Biochemist: What surface does the nanobody cover on this target, the TrpR-like protein YerC/YecD from Oscillospiraceae? Here are the sequences.

Target: MQSVNSESLDRLYRVILQLKSIEECYDFFEDLCTIKELRDLSQRLDVAFLLDRGLSYQAVAGETGVSSATICRVKKCLDYGSGGYRRAIDRAGAPDEKGG

Starting nanobody: EVQLQASGGGLVQPGGSLRLSCAASGITIGNYYMSWYRQAPGKQREVVATILKSGFLDYQDSVEGRFTISRDMAKNTVYLQMNSLKPEDTAVYFCNAFSLPGPVSDYWGQGTQVTVSS

Modelled complex:
Amino acid sequence: MQSVNSESLDRLYRVILQLKSIEECYDFFEDLCTIKELRDLSQRLDVAFLLDRGLSYQAVAGETGVSSATICRVKKCLDYGSGGYRRAIDRAGAPDEKGG
Amino acid sequence: EVQLQASGGGLVQPGGSLRLSCAASGITIGNYYMSWYRQAPGKQREVVATILKSGFLDYQDSVEGRFTISRDMAKNTVYLQMNSLKPEDTAVYFCNAFSLPGPVSDYWGQGTQVTVSS
């Protein structure tokens, strides 16, 4: 897989940051991604949530259908990564911000 | 409106057994990952057992073979059968319902005390 330069990534992220609703996310990501790409992204996020709950690799694999290699990669990112999964998980569990 | 009512705790001797129950209202337990957590004094809360939506059973290593999680869909109730209890199982036990697809849902019941002492 070819690497993506930082300027292209900044542009993508700035566009994503302007999405204002779940409907706008559906529209943008359906245009941007294939069905397989969306499935892969959502599955990795689900894996991160389930691993954070303390489920075993076997349970996570059975629930999500994701390979053990991918589960291991997500676990490494959750434990030793840039904090992106941790931040997303913490924010999803903060109902006051969602209600406010 | 969502309530998880845990019961069945108590004082038991080492090697004894207890059965915890978690009666749910306001949700259908089959739509949730149902878990038992425990928290010993001075320690962080930890997951003990989970029954997945599919019915798959997942256990913490320290309790596997001794504890059995189960559910009764008709009674909307989750159970934890605890056999061969050890002093280190002493904790407050909590029932939890967690759902991931769509908005994250995370519901907790009141704890029930389990004390394993001679």

Structural biologist: It covers two helical stretches and the loop between them: D46, F49, L50 and R53, then G54, L55 and S56 in the loop, then Q58, A59 and E63. Numbering is sequential along each chain, with no antibody scheme. All structures and effects here are computed, not measured in experiments.

Biochemist: Each step modifies the parent, the best design so far. What does the nanobody substitution F98L do?

Structural biologist: It is predicted to be very harmful. In CDR3, F98 lies against the target's R53, and with leucine there is no reliable model of the complex. An aromatic face suits arginine's flat, charged tip, which leucine probably cannot match.

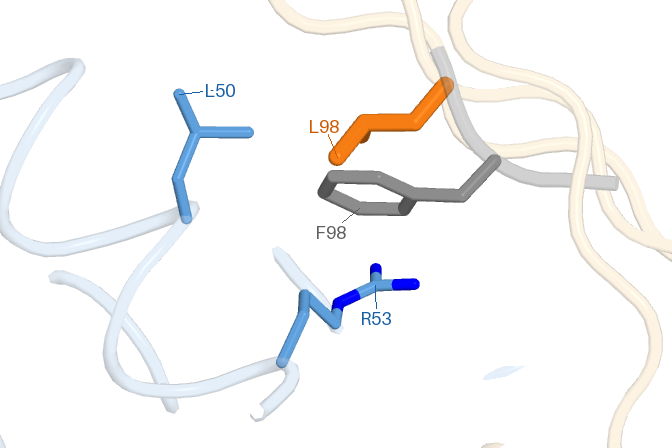
F98L near the target's L50 and R53, with the old side chain gray, the new one orange and target residues blue, as in all close-ups. In every panel, a dashed line is a polar contact in that particular model; the text follows the consensus of the predictions, so the two can differ.

Biochemist: And L52F, in CDR2?

Structural biologist: Computed binding goes down sharply. L52 touches the target's A59 and E63, while the phenylalanine variant cannot be placed with confidence. The ring may be too bulky to fit against that helix.

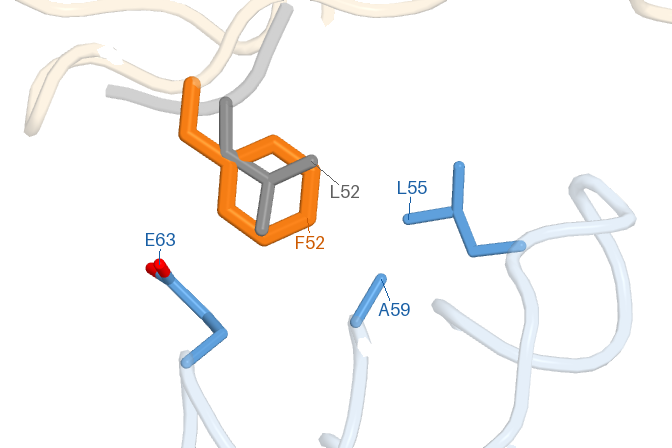
L52F with the target's L55, A59 and E63.

Biochemist: What about D58I?

Structural biologist: That variant is expected to be a much weaker binder. D58, in CDR2, contacts the target's L55, S56 and A59, and hydrogen-bonds to both the backbone and side chain of S56. Isoleucine cannot form those bonds, which may be why no dependable arrangement emerges.

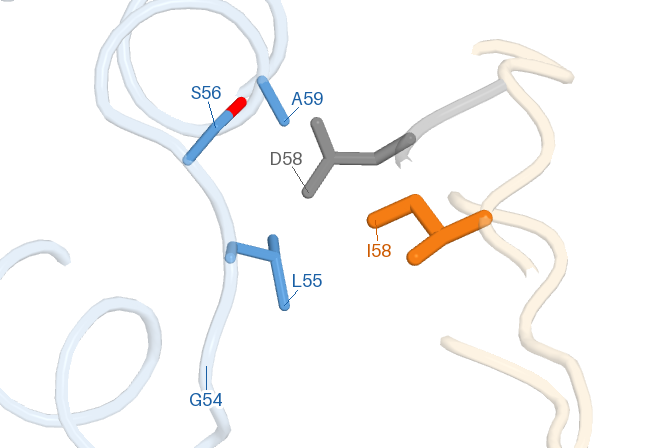
D58I with the target's G54, L55, S56 and A59.

Biochemist: How does Y33P fare?

Structural biologist: It is expected to reduce affinity greatly. Y33, in CDR1, rests against the target's L50 and E63 and hydrogen-bonds to E63. Proline removes both ring and hydroxyl and could distort the backbone; the binding mode becomes uncertain.

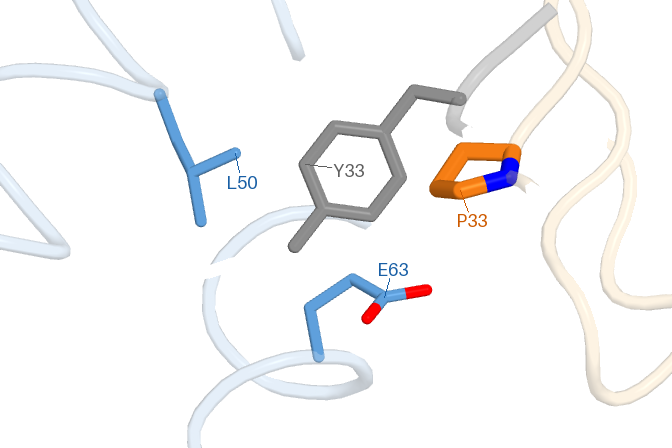
Y33P with the target's L50 and E63.

Biochemist: What happens with L52V+F98D?

Structural biologist: Computed binding drops steeply, with no trustworthy complex to inspect. Valine shortens the side chain facing the target's A59 and E63, and aspartate replaces the ring against its R53. This step alone cannot separate their effects.

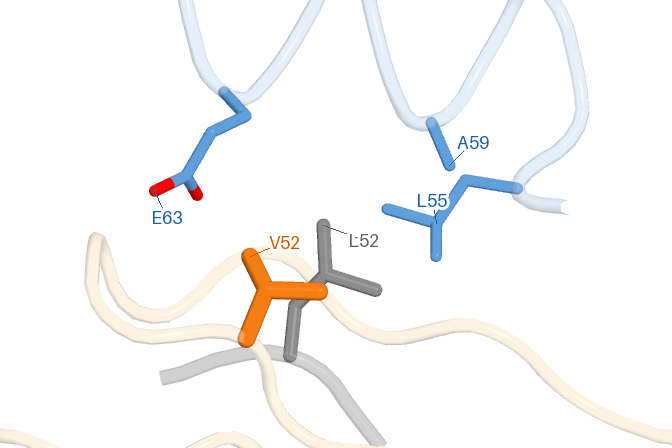
L52V with the target's L55, A59 and E63.

Biochemist: And Y33S+T50F?

Structural biologist: The pair is predicted to be very harmful. Serine is probably too short to replace tyrosine at the target's L50 and E63, while phenylalanine may crowd the spot where T50, in CDR2, meets the target's L55. The variant has no convincing fit, and either change could be responsible.

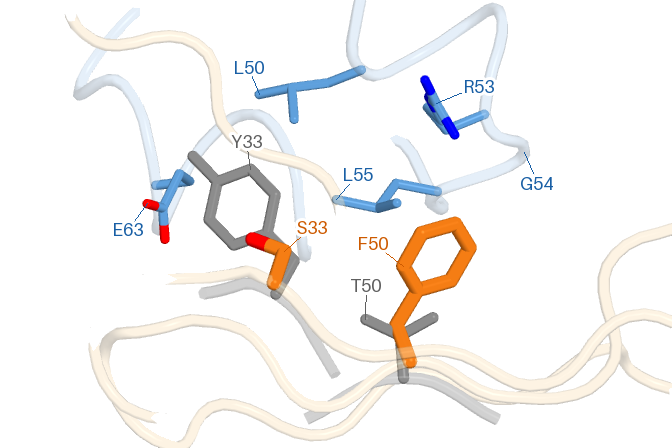
Y33S+T50F with the target's L50, R53, G54, L55 and E63.

Biochemist: What comes of D58E+L100Y?

Structural biologist: It is expected to be a far weaker binder, and its placement is unresolved. Glutamate keeps the charge but may overshoot the target's S56. Tyrosine puts a larger, more polar group where L100, in CDR3, touches the target's D46, F49 and L50. I cannot apportion the loss.

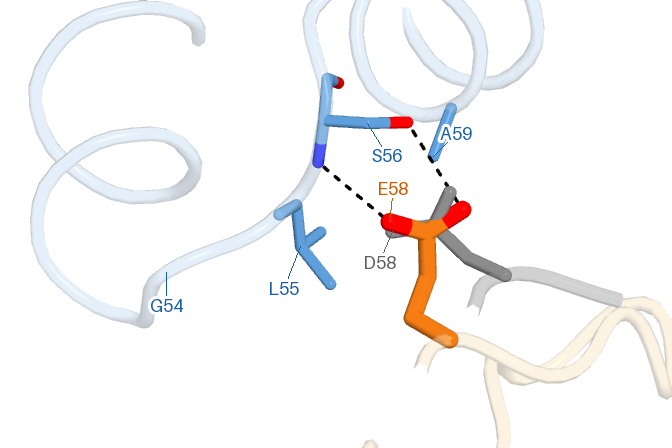
D58E with the target's G54, L55, S56 and A59.

Biochemist: Y33R would put a positive charge near the target's E63. What is the result?

Structural biologist: Computed binding falls a long way. A salt bridge is conceivable, but no credible complex supports one. Flexible arginine may be a poor replacement for a ring that both covers the target's L50 and presents a hydroxyl to E63.

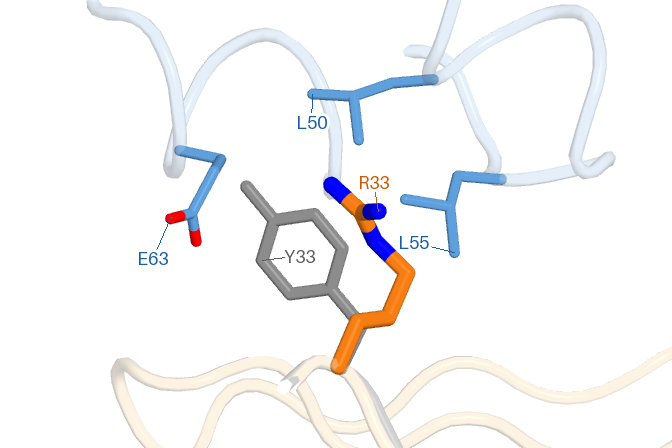
Y33R laid onto the parent's pose, with the target's L50, L55 and E63.

Biochemist: How about T50I?

Structural biologist: It is predicted to be harmful, though less so than the previous changes. Isoleucine keeps threonine's contact with the target's L55, and the nanobody's L52 now touches L55 too. Those contacts don't explain the decline, but they show that more hydrophobic contact need not help.

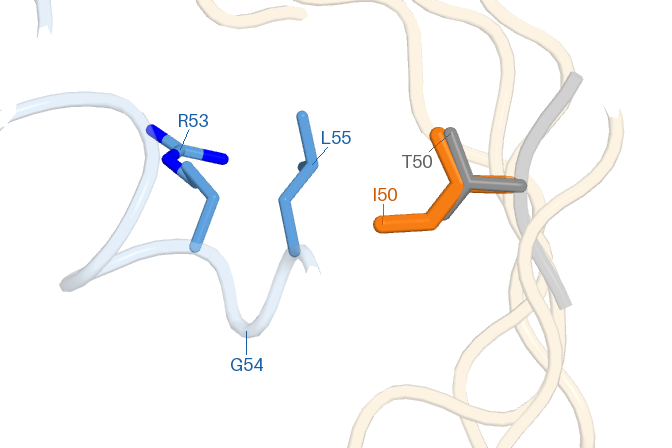
T50I with the target's R53, G54 and L55.

Biochemist: And D58M+D106Y?

Structural biologist: Together they are expected to reduce affinity severely. Methionine gives up aspartate's hydrogen bonds to the target's S56, and tyrosine removes the salt bridge from D106, in CDR3, to the target's R53. With both polar anchors replaced, the nanobody has no well-defined position.

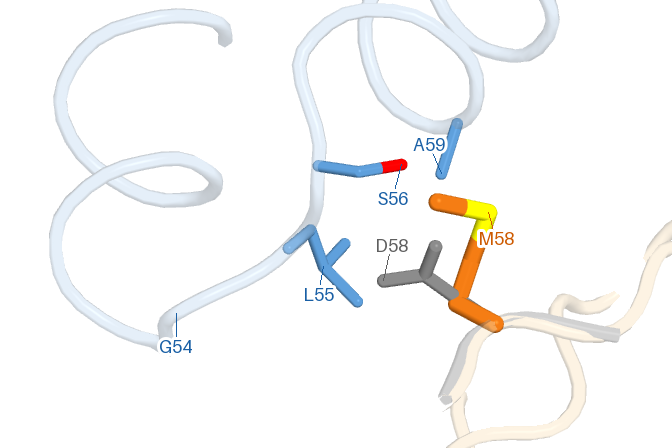
D58M laid onto the parent's pose, with the target's G54, L55, S56 and A59.

Biochemist: What does D106Y do by itself?

Structural biologist: It too is predicted to be very harmful, again without a reliable complex. This substitution suffices for a large loss, which suggests that the target's R53 needs a negatively charged partner here. The separate effect of D58M stays unknown.

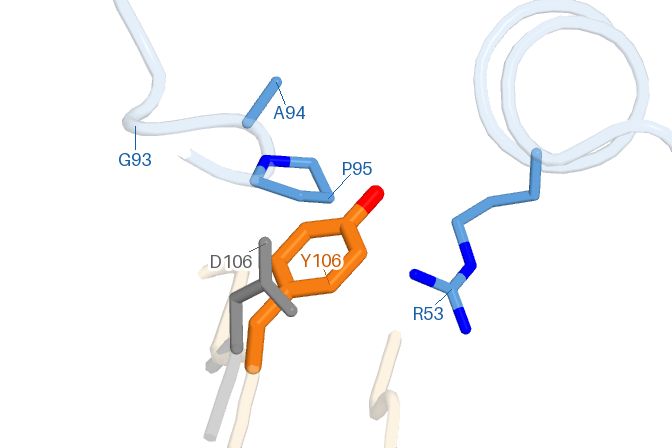
D106Y with the target's R53, G93, A94 and P95.

Biochemist: What about Y33F+K53R?

Structural biologist: Computed binding goes far down, and the docking is uncertain. Phenylalanine keeps the ring but lacks the hydroxyl that bonds to the target's E63. The nanobody's K53, in CDR2, only grazes E63, and arginine preserves its charge. The missing hydroxyl is a plausible cause, but it isn't isolated.

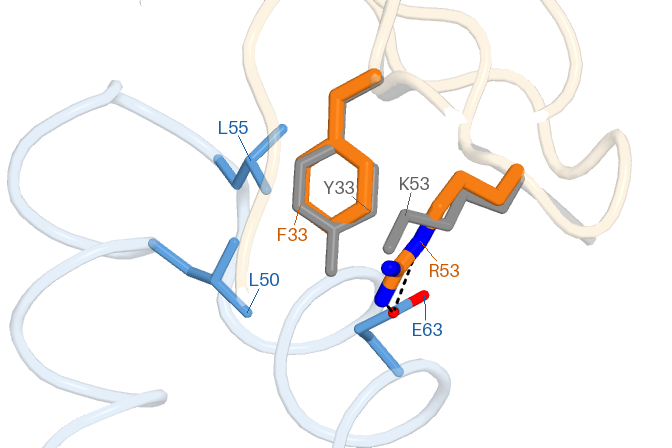
Y33F+K53R with the target's L50, L55 and E63.

Biochemist: And F98M?

Structural biologist: This variant is expected to be a much weaker binder, with no secure placement. Methionine is hydrophobic and adaptable but, like leucine, offers the target's R53 no aromatic face. Hydrophobicity alone seems insufficient here.

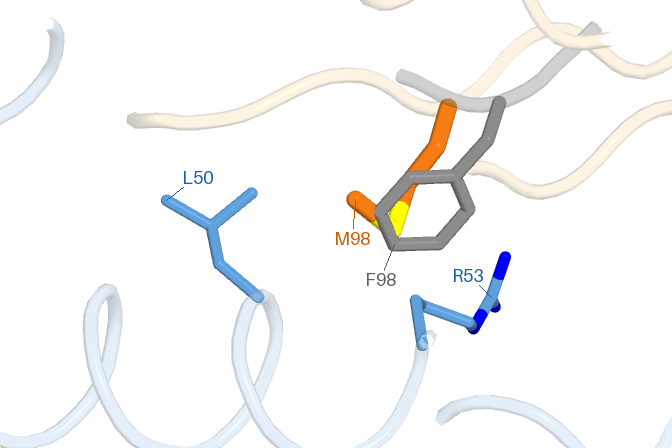
F98M with the target's L50 and R53.

Biochemist: How does F98M+D106A compare with the parent?

Structural biologist: It is expected to reduce affinity heavily. Both the ring and the salt bridge at the target's R53 are removed, and no dependable model results. Since F98M already causes a large predicted loss, this says little about alanine itself.

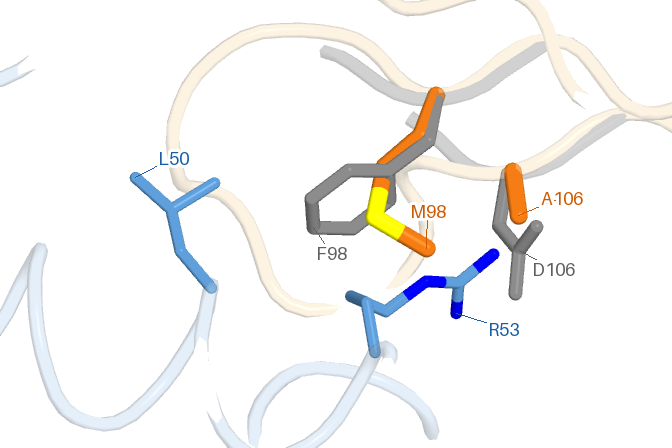
F98M+D106A laid onto the parent's pose, with the target's L50 and R53.

Biochemist: What is the effect of D58Y?

Structural biologist: Computed binding declines sharply, leaving the orientation in doubt. Tyrosine can hydrogen-bond, but its hydroxyl sits much farther out than aspartate's carboxylate. Taken with D58I, this suggests that the loop around the target's S56 prefers a short acceptor.

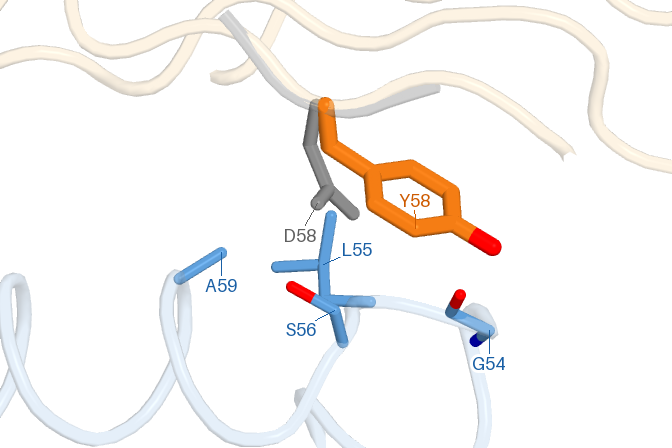
D58Y laid onto the parent's pose, with the target's G54, L55, S56 and A59.

Biochemist: And L52V alone?

Structural biologist: It is expected to enhance affinity, and this variant becomes the parent. Valine keeps the contact with the target's E63 and loses the one with A59. Meanwhile the nanobody's Y33 gains contact with the target's L55, and its S54 forms a hydrogen bond to E63. A smaller side chain may let these neighbors settle closer, which also fits the loss with phenylalanine. It points to F98D as the likely problem in the earlier pair.

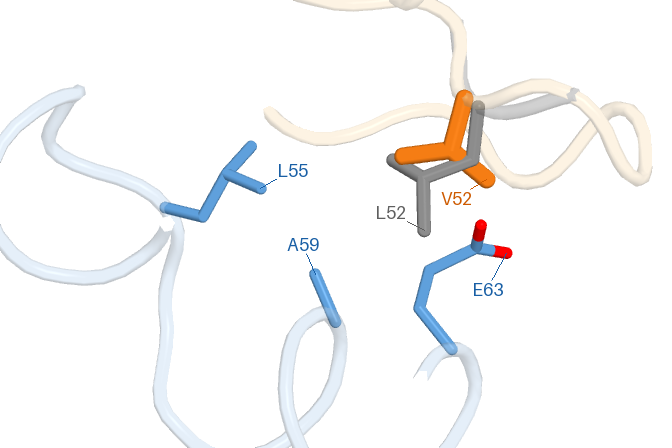
L52V with the target's L55, A59 and E63.

Biochemist: On that parent, what does K53P+P101A do?

Structural biologist: The pair is predicted to be helpful and is carried forward with L52V. Proline, like the lysine before it, only brushes the target's E63, and CDR3 position 101 makes no consistent target contact as proline or alanine. These contacts don't account for the gain. Altered loop shape or flexibility might, but neither substitution can be credited alone.

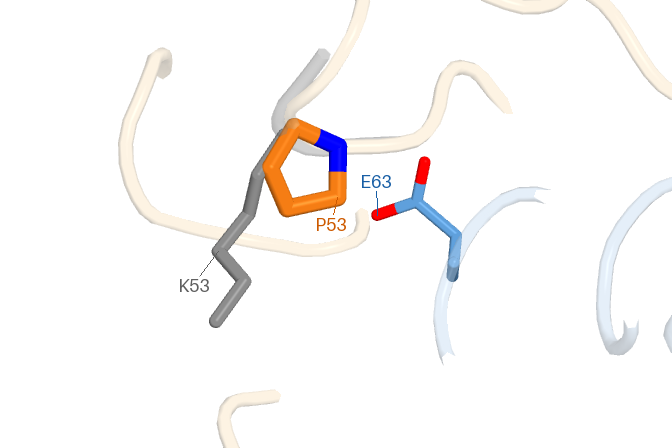
K53P with the target's E63.

Biochemist: What about P53R+L100V?

Structural biologist: It is expected to be a much weaker binder than the new parent. The nanobody's arginine forms a salt bridge with the target's E63, which proline hardly reached. However, valine touches only the target's F49, losing leucine's contacts with D46 and L50. That lost coverage may outweigh the bridge, although removing the proline could also matter.

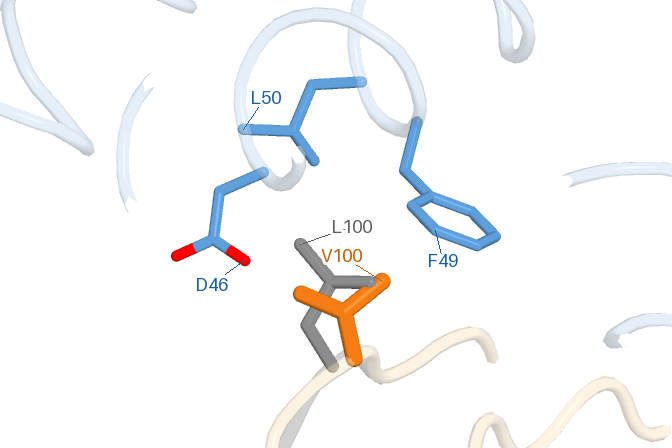
L100V with the target's D46, F49 and L50.

Biochemist: And L100F?

Structural biologist: It is predicted to be harmless but no real gain, so the parent stays. Phenylalanine reaches the target's D46, F49 and L50, just as leucine does. Elsewhere, the parent's hydrogen bond from framework Y37 to the target's R53 disappears, as does the packing of D58 against the target's S56 and of F98 against its F49. The ring seems to fit at some cost to other contacts.

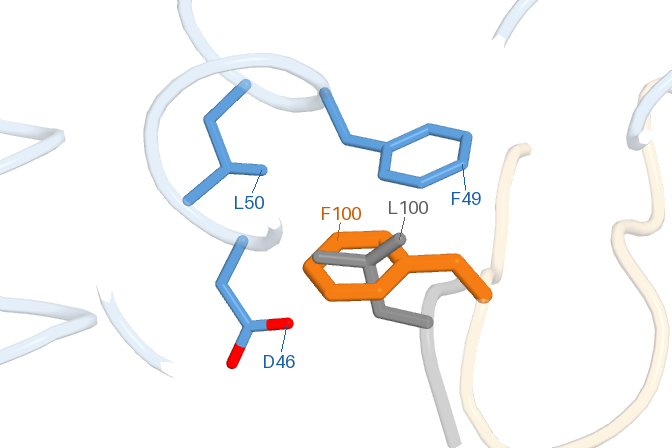
L100F with the target's D46, F49 and L50.

Biochemist: Which design comes out best overall?

Structural biologist: The one carrying L52V+K53P+P101A. It is expected to be a much stronger binder than the starting nanobody, though confidence in its modelled interface is only moderate.

Final nanobody: EVQLQASGGGLVQPGGSLRLSCAASGITIGNYYMSWYRQAPGKQREVVATIVPSGFLDYQDSVEGRFTISRDMAKNTVYLQMNSLKPEDTAVYFCNAFSLAGPVSDYWGQGTQVTVSS

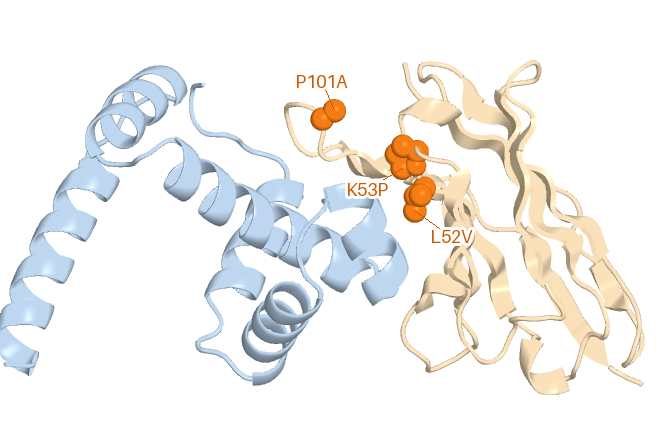
The final complex, with the target pale blue, the nanobody pale orange and side chains that differ from the start as orange spheres.

Biochemist: So what does this target want from a binder?

Structural biologist: Around the target's R53, the predictions favor the aromatic F98 and acidic D106, accompanied by hydrogen bonds from Y37 and N96. At the target's S56, they favor the short carboxylate of D58. Its E63 is served by hydrogen bonds from Y33 and S54, with the tyrosine ring also covering the target's L50 and L55.

They also favor a compact valine at nanobody position 52, threonine over isoleucine at 50, and leucine or phenylalanine at 100 to span the target's D46, F49 and L50. P53 and A101 are supported only as a pair. The changes they argue against are extra bulk at nanobody positions 50 and 52, loss of the ring at 33 or 98, and replacement of either aspartate with a hydrophobic or aromatic side chain.